Biochemist: The target is an RNA pseudouridine synthase from Saprospiraceae: MKPIFDILYEDNHLLVVIKPTNILSQSDITGEDSMVELVNDYLRIKYNKPGKAYVGLLHRLDRPVSGIMVFAKNSKSFERMQKQIKYRTVDKYYLAISAKKAEKLEQEITHFLVKDSKLNMVKVSSEPVEGSKDCILRYKLIGEKNGKFLYLIKLITGRPHQIRAQMAFIGCPLMGDIKYGRYLPKESHNLALFSFKMAIDHPVIKERMIWEAYPESKGYWKGMEVFFPIK

The starting design is an 86-residue minibinder: EEEYSEDQKLRKQFYYALLEFLSDLQDDAASPEARKRVVEYLKRMVYDDPTPFTEETFLEKLKEFKEYAKENGIDLFFDVEDYKFQ

The two are predicted to dock like this:
């Protein structure tokens, strides 16, 4: 049975997939099946397991975000990968589209995020405030066409909603981001944020593994693929 | 392989956007039963109402969603008036 997610790589230790838009990374209060449940079903059926398969959730993508996710398939590999995430030796890159051109075409931006337990949004400030955590990304404008501005983003820290909140804060809210962009979309297109490249050290072999994938040429992405950094 | 109308596609996008407000709540913010009721209400409000989505009707639905969630013990701390659409 074919899963609803594409698989980029699989071995005994890792499963690397493309998360579809609007699928949760992990179950929440809505009770919807998430990537964790979907990956569990995939591994259980593929390997004929009598019970649940091991699914190590290493990182999350927001519900509307699509792109590359990596799962650990056993507890030993999970621990080793958690150390890489903790010590920031994982490289994560995104493609994003805004209707606004940033003042600087390439920049590393540092802000401070506060997640209020009662707010359903994160707040950004330019200065540290009580309870805030630093958030750092690098962006580069790599293409513009028909009022759309394509950014290549290297994520340095991985705070919840970080890219969406930081880009909105600098005046470049992402297209299709109702929560942080407050846009009524003229077209019914999904959020223009895609996890397109990820690099890790394999937890057993210790080689650097790199995966790339690109969003489908539809919605806000249509016509922008000429600027994708395909290698 | 049925193509959805632009209105149907927009409703789907709004449904998931409104779900994201629920998804950001901490696990102890509401009972599972309250969460289920609010999700079911959201589905009806978005898909069962034939009123086309415009800027005015979106803001009305956002307000209705916030009020219904509050009636079920779920406080959503956003200001409806902060939302303007391009």
């Amino acid at each position: 049975m074919k899963p609803i997610f594409d698989i980029l790589y699989e071995d005994n230790h890792l499963l690397v997939v493309i998360k579809p838009t609007n699928i949760l990374s992990q179950s929440d209060i809505t009770g919807e099946d998430s990537m964790v449940e979907l990956v569990n079903d995939y591994l259980r059926i593929k390997y004929n397991k009598p019970g649940k398969a091991y699914v190590g959730l290493l990182h999350r993508l927001d519900r509307p975000v699509s792109g590359i996710m990596v799962f650990a398939k056993n507890s030993k590999s999970f621990e080793r990968m958690q150390k890489q995430i903790k010590y920031r030796t994982v490289d994560k890159y995104y493609l994003a589209i805004s209707a606004k051109k940033a003042e600087k075409l390439e920049q590393e931006i540092t802000h401070f995020l506060v997640k209020d337990s009662k707010l359903n949004m994160v707040k950004v400030s330019s200065e540290p405030v009580e309870g805030s955590k630093d958030c750092i990304l690098r962006y580069k404008l790599i293409g513009e066409k028909n009022g759309k501005f394509l950014y290549l983003i290297k994520l340095i820290t991985g705070r919840p909603h970080q890219i969406r909140a930081q880009m909105a804060f600098i005046g470049c809210p992402l297209m299709g981001d109702i929560k942080y962009g407050r846009y009524l979309p003229k077209e019914s297109h999904n959020l223009a944020l895609f996890s397109f490249k990820m690099a890790i050290d394999h937890p057993v072999i210790k080689e650097r593994m790199i995966w790339e994938a690109y969003p489908e040429s539809k919605g806000y992405w249509k016509g922008m693929e000429v600027f994708f950094p395909i290698k | 392989e049925e193509e959805y109308s632009e209105d149907q596609k927009l409703r789907k996008q709004f449904y998931y956007a409104l779900l994201e407000f629920l998804s950001d709540l901490q696990d102890d913010a509401a009972s599972p039963e309250a969460r289920k009721r609010v999700v079911e209400y959201l589905k009806r409000m978005v898909y069962d109402d034939p009123t086309p989505f415009t800027e005015e009707t979106f803001l009305e639905k956002l307000k209705e969603f916030k009020e219904y969630a509050k009636e079920n013990g779920i406080d959503l701390f956003f200001d409806v008036e902060d939302y303007k659409f391009q």

How does it sit?

Structural biologist: Mostly with its first helix against target loops. Binder Glu20 and Asp24 form salt bridges with target Arg164 and Lys179, respectively, and binder Ser23 hydrogen-bonds to target Asp28 and Arg63. The binder's C-terminal loop also lies against the target. All structures and outcomes here come from computation, with no assay behind them.

Biochemist: Call the best design so far the template. In its first helix, Phe21 rests on target Lys179 and Leu22 grazes target Ile29. So if I introduce F21L and L22V, does binding go down?

Structural biologist: No, it is predicted to hold steady, and the template stays. Both new residues make backbone hydrogen bonds to target Asn120. Leucine still meets target Lys179, suggesting that contact needs no ring.

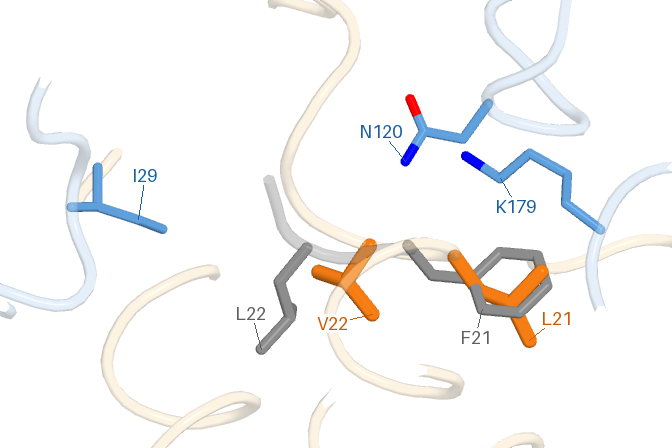
F21L and L22V near target Ile29, Asn120 and Lys179, with old side chains gray, new ones orange and target residues blue. These views use one predicted model apiece and draw its polar contacts as dashes; the text goes by what most predictions agree on, which may be fewer bonds.

Biochemist: Binder Glu6 hydrogen-bonds to target Ser188, and Arg35, in the binder's second helix, leans on target Ile29. How do E6Q and R35K change affinity?

Structural biologist: They probably leave predicted affinity unchanged, so neither is kept. Both contacts survive these conservative substitutions, and the glutamine adds a hydrogen bond to target Lys186's backbone.

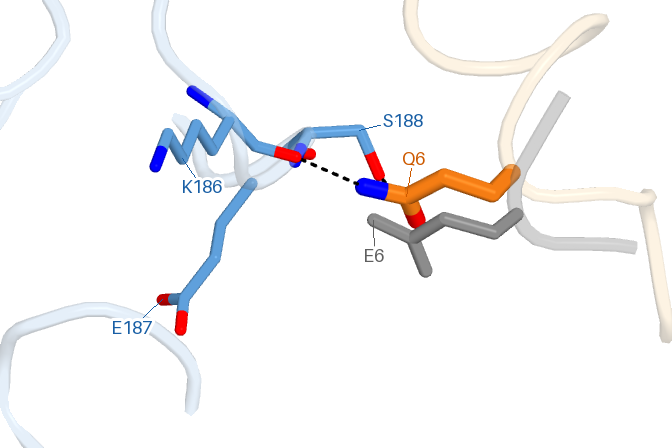
E6Q beside target Lys186, Glu187 and Ser188.

Biochemist: Binder Leu25, just past the first helix, has no stable target contact. If we make L25A, do we lose affinity?

Structural biologist: No, we gain it in the prediction, and this becomes the template. Alanine only brushes target Asn120, but binder Phe78 now meets target Leu119 and Asn120. Removing bulk may let nearby residues settle closer.

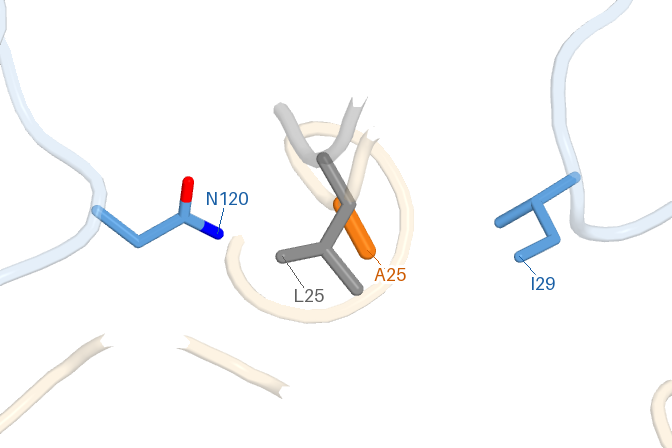
L25A with target Ile29 and Asn120.

Biochemist: Binder Glu20 bridges to target Arg164 and touches target Pro64 and Lys179, though it lies near the target's acidic Asp62. Binder Phe78 has those new loop contacts. If I introduce E20F and F78L, does binding go down?

Structural biologist: Yes, predicted binding drops sharply, and both are discarded. No reliable pose emerges. Losing the salt bridge is a plausible cause, but this trial cannot separate the substitutions.

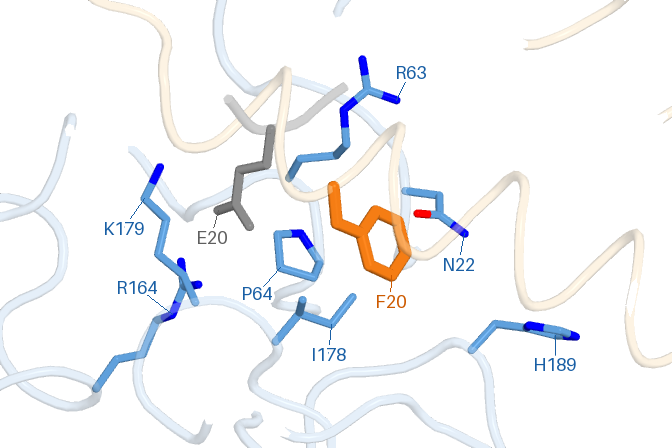
E20F with target Pro64, Arg164 and Lys179.

Biochemist: Leu19, in the binder's first helix, lies against target Arg63. How does L19F change affinity?

Structural biologist: It probably lowers it, by the prediction, so leucine stays. The pose is too uncertain to read contacts from; a rigid ring may fit poorly where leucine sits.

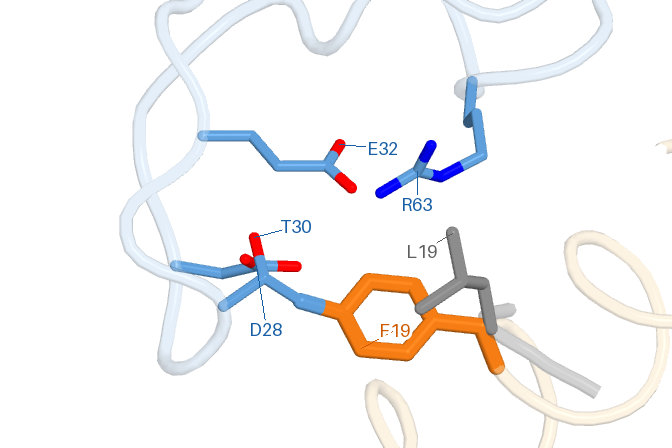
L19F near target Asp28, Thr30, Glu32 and Arg63.

Biochemist: Binder Phe21 touches target Lys179, and its backbone now hydrogen-bonds to target Asn120. If we make F21Y, do we lose affinity?

Structural biologist: Yes, computed affinity falls, and the template stands. Tyrosine keeps the lysine contact but loses the hydrogen bond, and binder Phe78 leaves target Leu119 and Asn120. Accommodating the hydroxyl may disturb the fit against that loop.

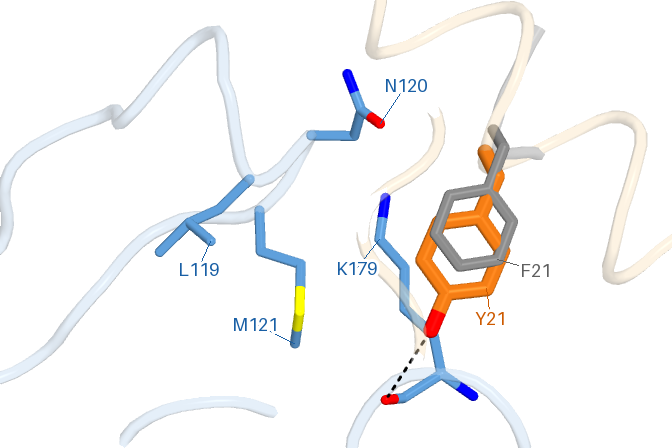
F21Y among target Leu119, Asn120, Met121 and Lys179.

Biochemist: The binder's helical Leu10 contacts target Glu187 and Ser188, and its loop residue Ile74 contacts target Ile29. If I introduce L10S and I74L, does binding go down?

Structural biologist: Yes, it is predicted to drop, so neither is adopted. Serine only grazes target Glu187, and the new leucine has no stable partner. Either loss of packing could be responsible.

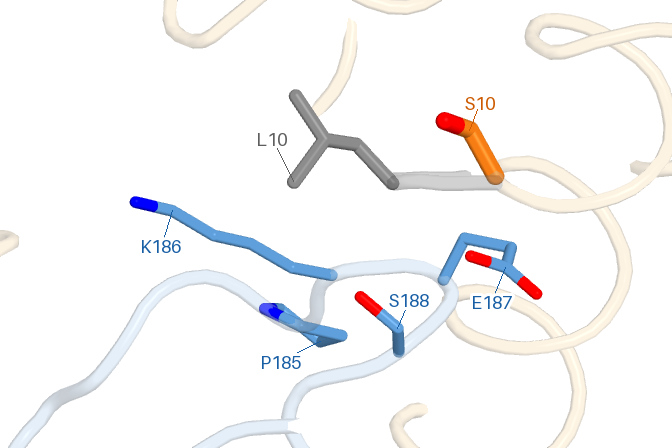
L10S beside target Pro185, Lys186, Glu187 and Ser188.

Biochemist: Binder Ala17, in the first helix, touches target Ile178. Binder Asp82, in the terminal loop, touches target Leu119 and makes a backbone hydrogen bond to target Arg182. How do A17M and D82E change affinity?

Structural biologist: They probably raise it, the prediction says, and both join L25A in the template. Methionine spans target Ile178 and Lys179, while glutamate reaches target Lys118 and Leu119. Longer side chains may cover more surface, though neither earns the credit alone.

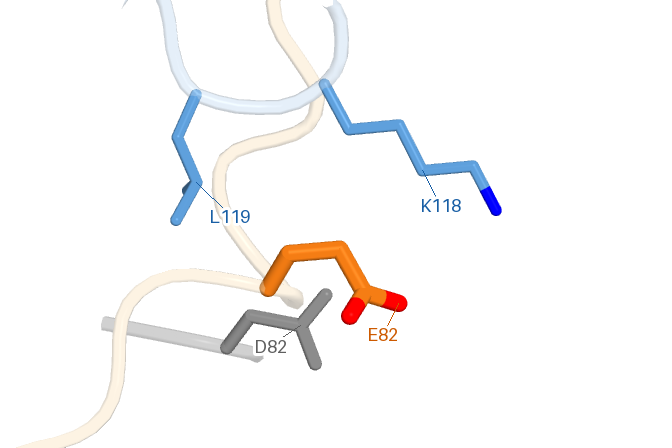
D82E with target Lys118 and Leu119.

Biochemist: Binder Arg35 still leans on target Ile29. If we make R35F, do we lose affinity?

Structural biologist: Yes, predicted affinity falls steeply, so arginine stays. Phenylalanine contacts target Ile29 and Thr30, but the binder shifts and its Glu6 loses target Glu187 and Ser188. The local packing looks reasonable, so the cost may lie in repositioning this template.

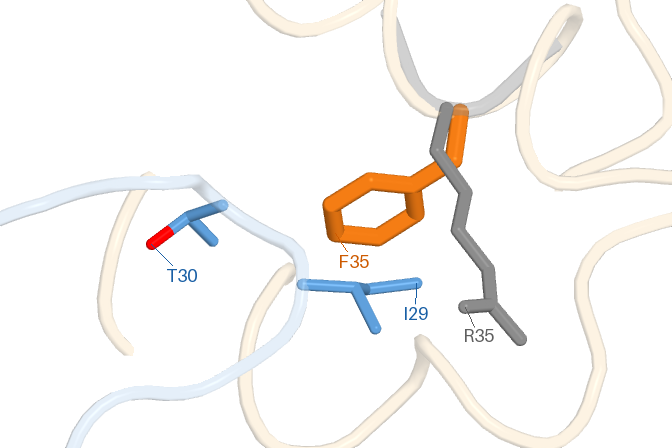
R35F near target Ile29 and Thr30, with the old binder superimposed on the new pose.

Biochemist: Binder Tyr16, in the first helix, rests on target Asn22, and binder Phe85, near the tip, on target Arg182, Tyr183 and Leu184. If I introduce Y16V and F85V, does binding go down?

Structural biologist: Yes, modelled binding drops a long way, and both are rejected. The pose moves. Binder Val16 still meets target Asn22, but binder Val85 retains only target Leu184. Valine probably offers too little surface at one or both sites.

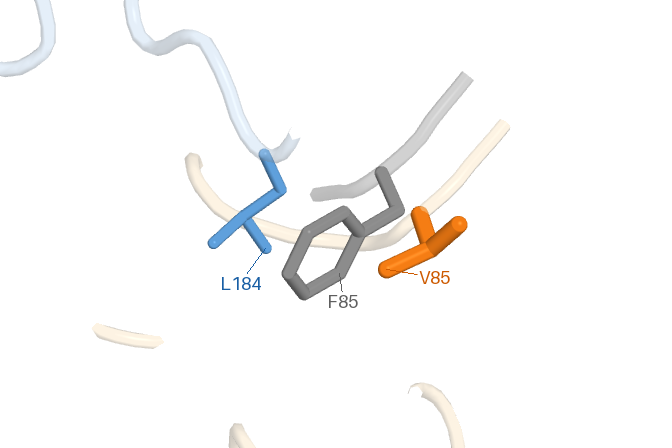
F85V beside target Leu184, with the old binder overlaid on the new pose.

Biochemist: Binder Leu22 now sits against target Ile29 and Thr30, and binder Phe78 against target Leu119. How do L22R and F78L change affinity?

Structural biologist: They probably lower predicted affinity greatly, so the template stands. There is no dependable pose. Arginine may suit that largely nonpolar patch badly, but F78L now features in two large losses and is also suspect.

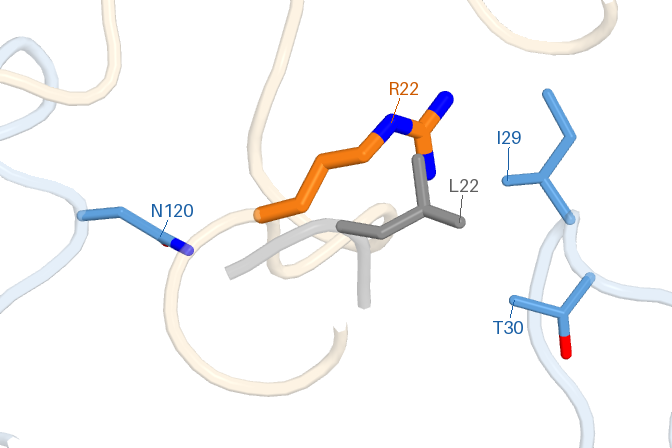
L22R with target Ile29, Thr30 and Asn120.

Biochemist: The binder's helical Gln13 touches target His189 and hydrogen-bonds to target Asn190. Its loop residue Phe77 skims target Ser117 and Asn120. If we make Q13I and F77G, do we lose affinity?

Structural biologist: No, we are predicted to gain it, and both enter the template. Isoleucine nestles against target Pro185 and His189, while glycine skims target Lys118, Leu119 and Asn120. The binder shifts, bringing its Phe58 onto target Leu184 and releasing its Glu6. Nonpolar packing, a more flexible loop, or both may help.

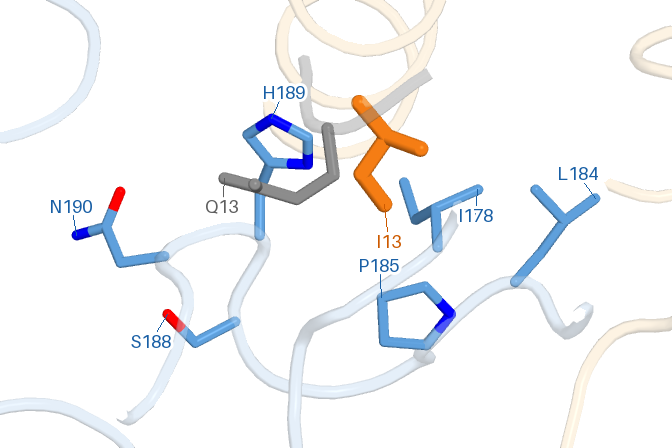
Q13I among target Pro185, His189 and Asn190.

Biochemist: In the binder's second helix, Pro32 has no lasting contact and Arg35 meets target Ile29. If I introduce P32E and R35F, does binding go down?

Structural biologist: No, computed binding holds steady, and neither is kept. Both new residues touch target Ile29, and phenylalanine adds target Thr30. The earlier R35F penalty is absent, perhaps because the template has already shifted, or because P32E compensates.

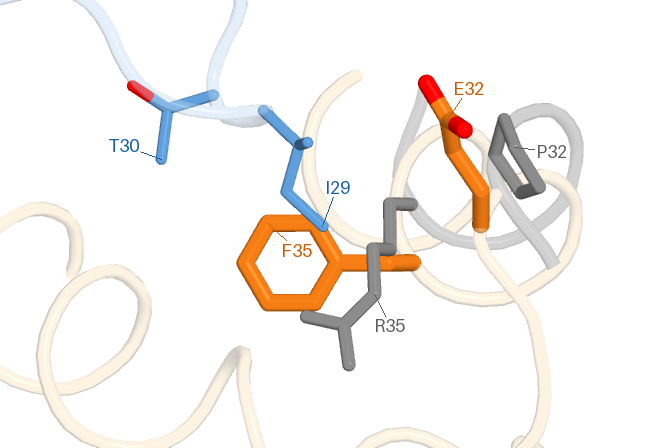
R35F and P32E beside target Ile29 and Thr30.

Biochemist: Binder Asp24 bridges to target Lys179 and touches target Asn120, which binder Ala25 brushes. How do D24N and A25S change affinity?

Structural biologist: They probably lower it, going by the prediction, so both are dropped. Each new residue only grazes the target, and binder Asp75 and Leu76 lose backbone hydrogen bonds to target Asn120. Neutral asparagine cannot form the salt bridge, a likely cost, though serine may contribute.

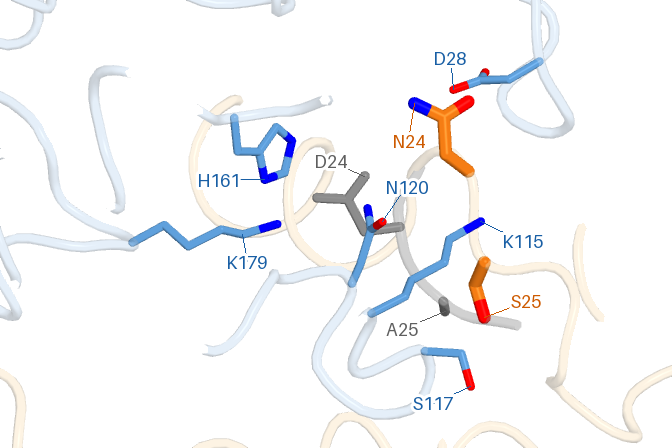
D24N and A25S near target Asp28, Ser117, Asn120 and Lys179.

Biochemist: Binder Phe21 rests on target Lys179, while Lys70, in the binder's third helix, has no regular contact. If we make F21E and K70L, do we lose affinity?

Structural biologist: No, predicted affinity is kept, as is the existing template. Glutamate forms a salt bridge with target Lys179, perhaps offsetting the lost ring, and the leucine finds no stable partner.

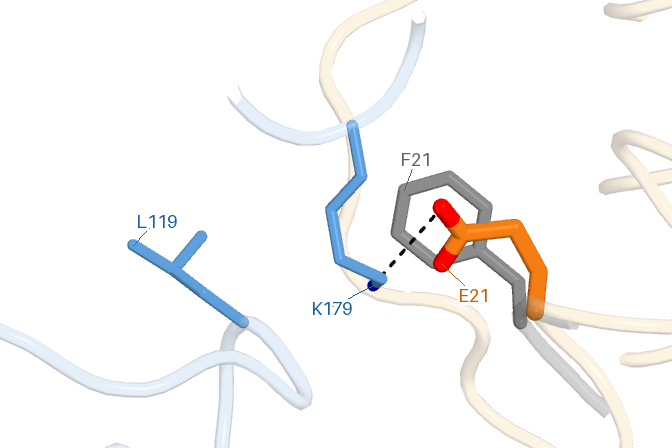
F21E with target Leu119 and Lys179.

Biochemist: Binder Glu6 no longer holds the target. If I introduce E6Q alone, does binding go down?

Structural biologist: No, it is expected to hold steady, and the template stays. Glutamine makes no lasting contact either, so charge here seems to matter little.

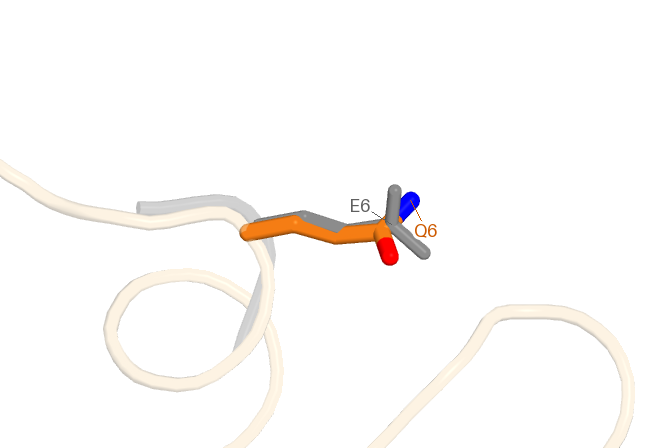
E6Q, with no target residue close enough to draw.

Biochemist: Binder Arg35 still touches target Ile29, and binder Lys70 remains free of the target. How do R35F and K70L change affinity?

Structural biologist: They probably leave computed affinity unchanged, and neither is adopted. Phenylalanine keeps the contact, and leucine stays free. R35F is thus tolerated without P32E, suggesting that its effect depends on the template.

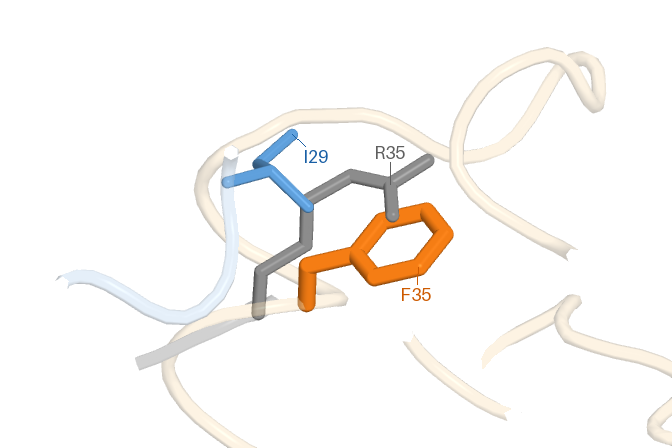
R35F beside target Ile29.

Biochemist: Which design is best overall?

Structural biologist: The one carrying Q13I, A17M, L25A, F77G and D82E, predicted to bind far better than the start, with a confidently modelled interface: EEEYSEDQKLRKIFYYMLLEFLSDAQDDAASPEARKRVVEYLKRMVYDDPTPFTEETFLEKLKEFKEYAKENGIDLGFDVEEYKFQ

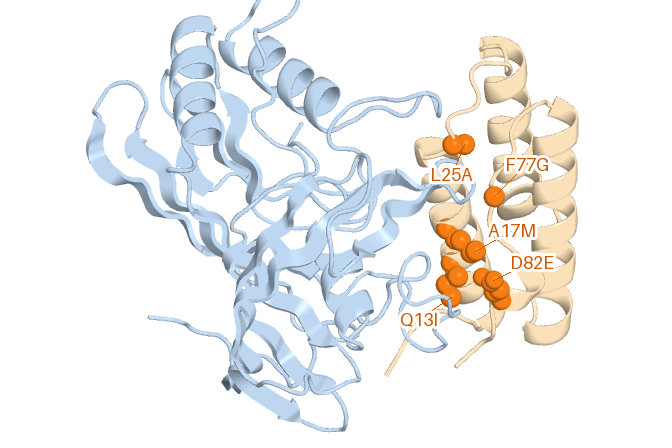
The final complex, with the target pale blue, the binder pale orange and side chains that differ from the start as orange spheres.

Biochemist: What does this target want from a binder?

Structural biologist: The predictions favor a helix with acidic residues at binder positions 20 and 24, facing target Arg164 and Lys179, and Ser23 between them hydrogen-bonding to target Asp28 and Arg63. Nonpolar side chains surround these: binder Ile13 on target Pro185 and His189, binder Met17 on target Ile178, and binder Leu19 on target Thr30 and Arg63. Small alanine suits binder position 25. In the terminal loop, binder Tyr83 and Phe85 flank target Leu184, supported by backbone hydrogen bonds.

Within the binder, the predictions argue against phenylalanine at 19 and tyrosine at 21, although 21 tolerates leucine or glutamate in the pairs tried. Less certainly, since the evidence comes from paired substitutions, they disfavor removing the acids at 20 and 24, putting arginine at 22, or shrinking Leu10, Tyr16, Phe78 or Phe85.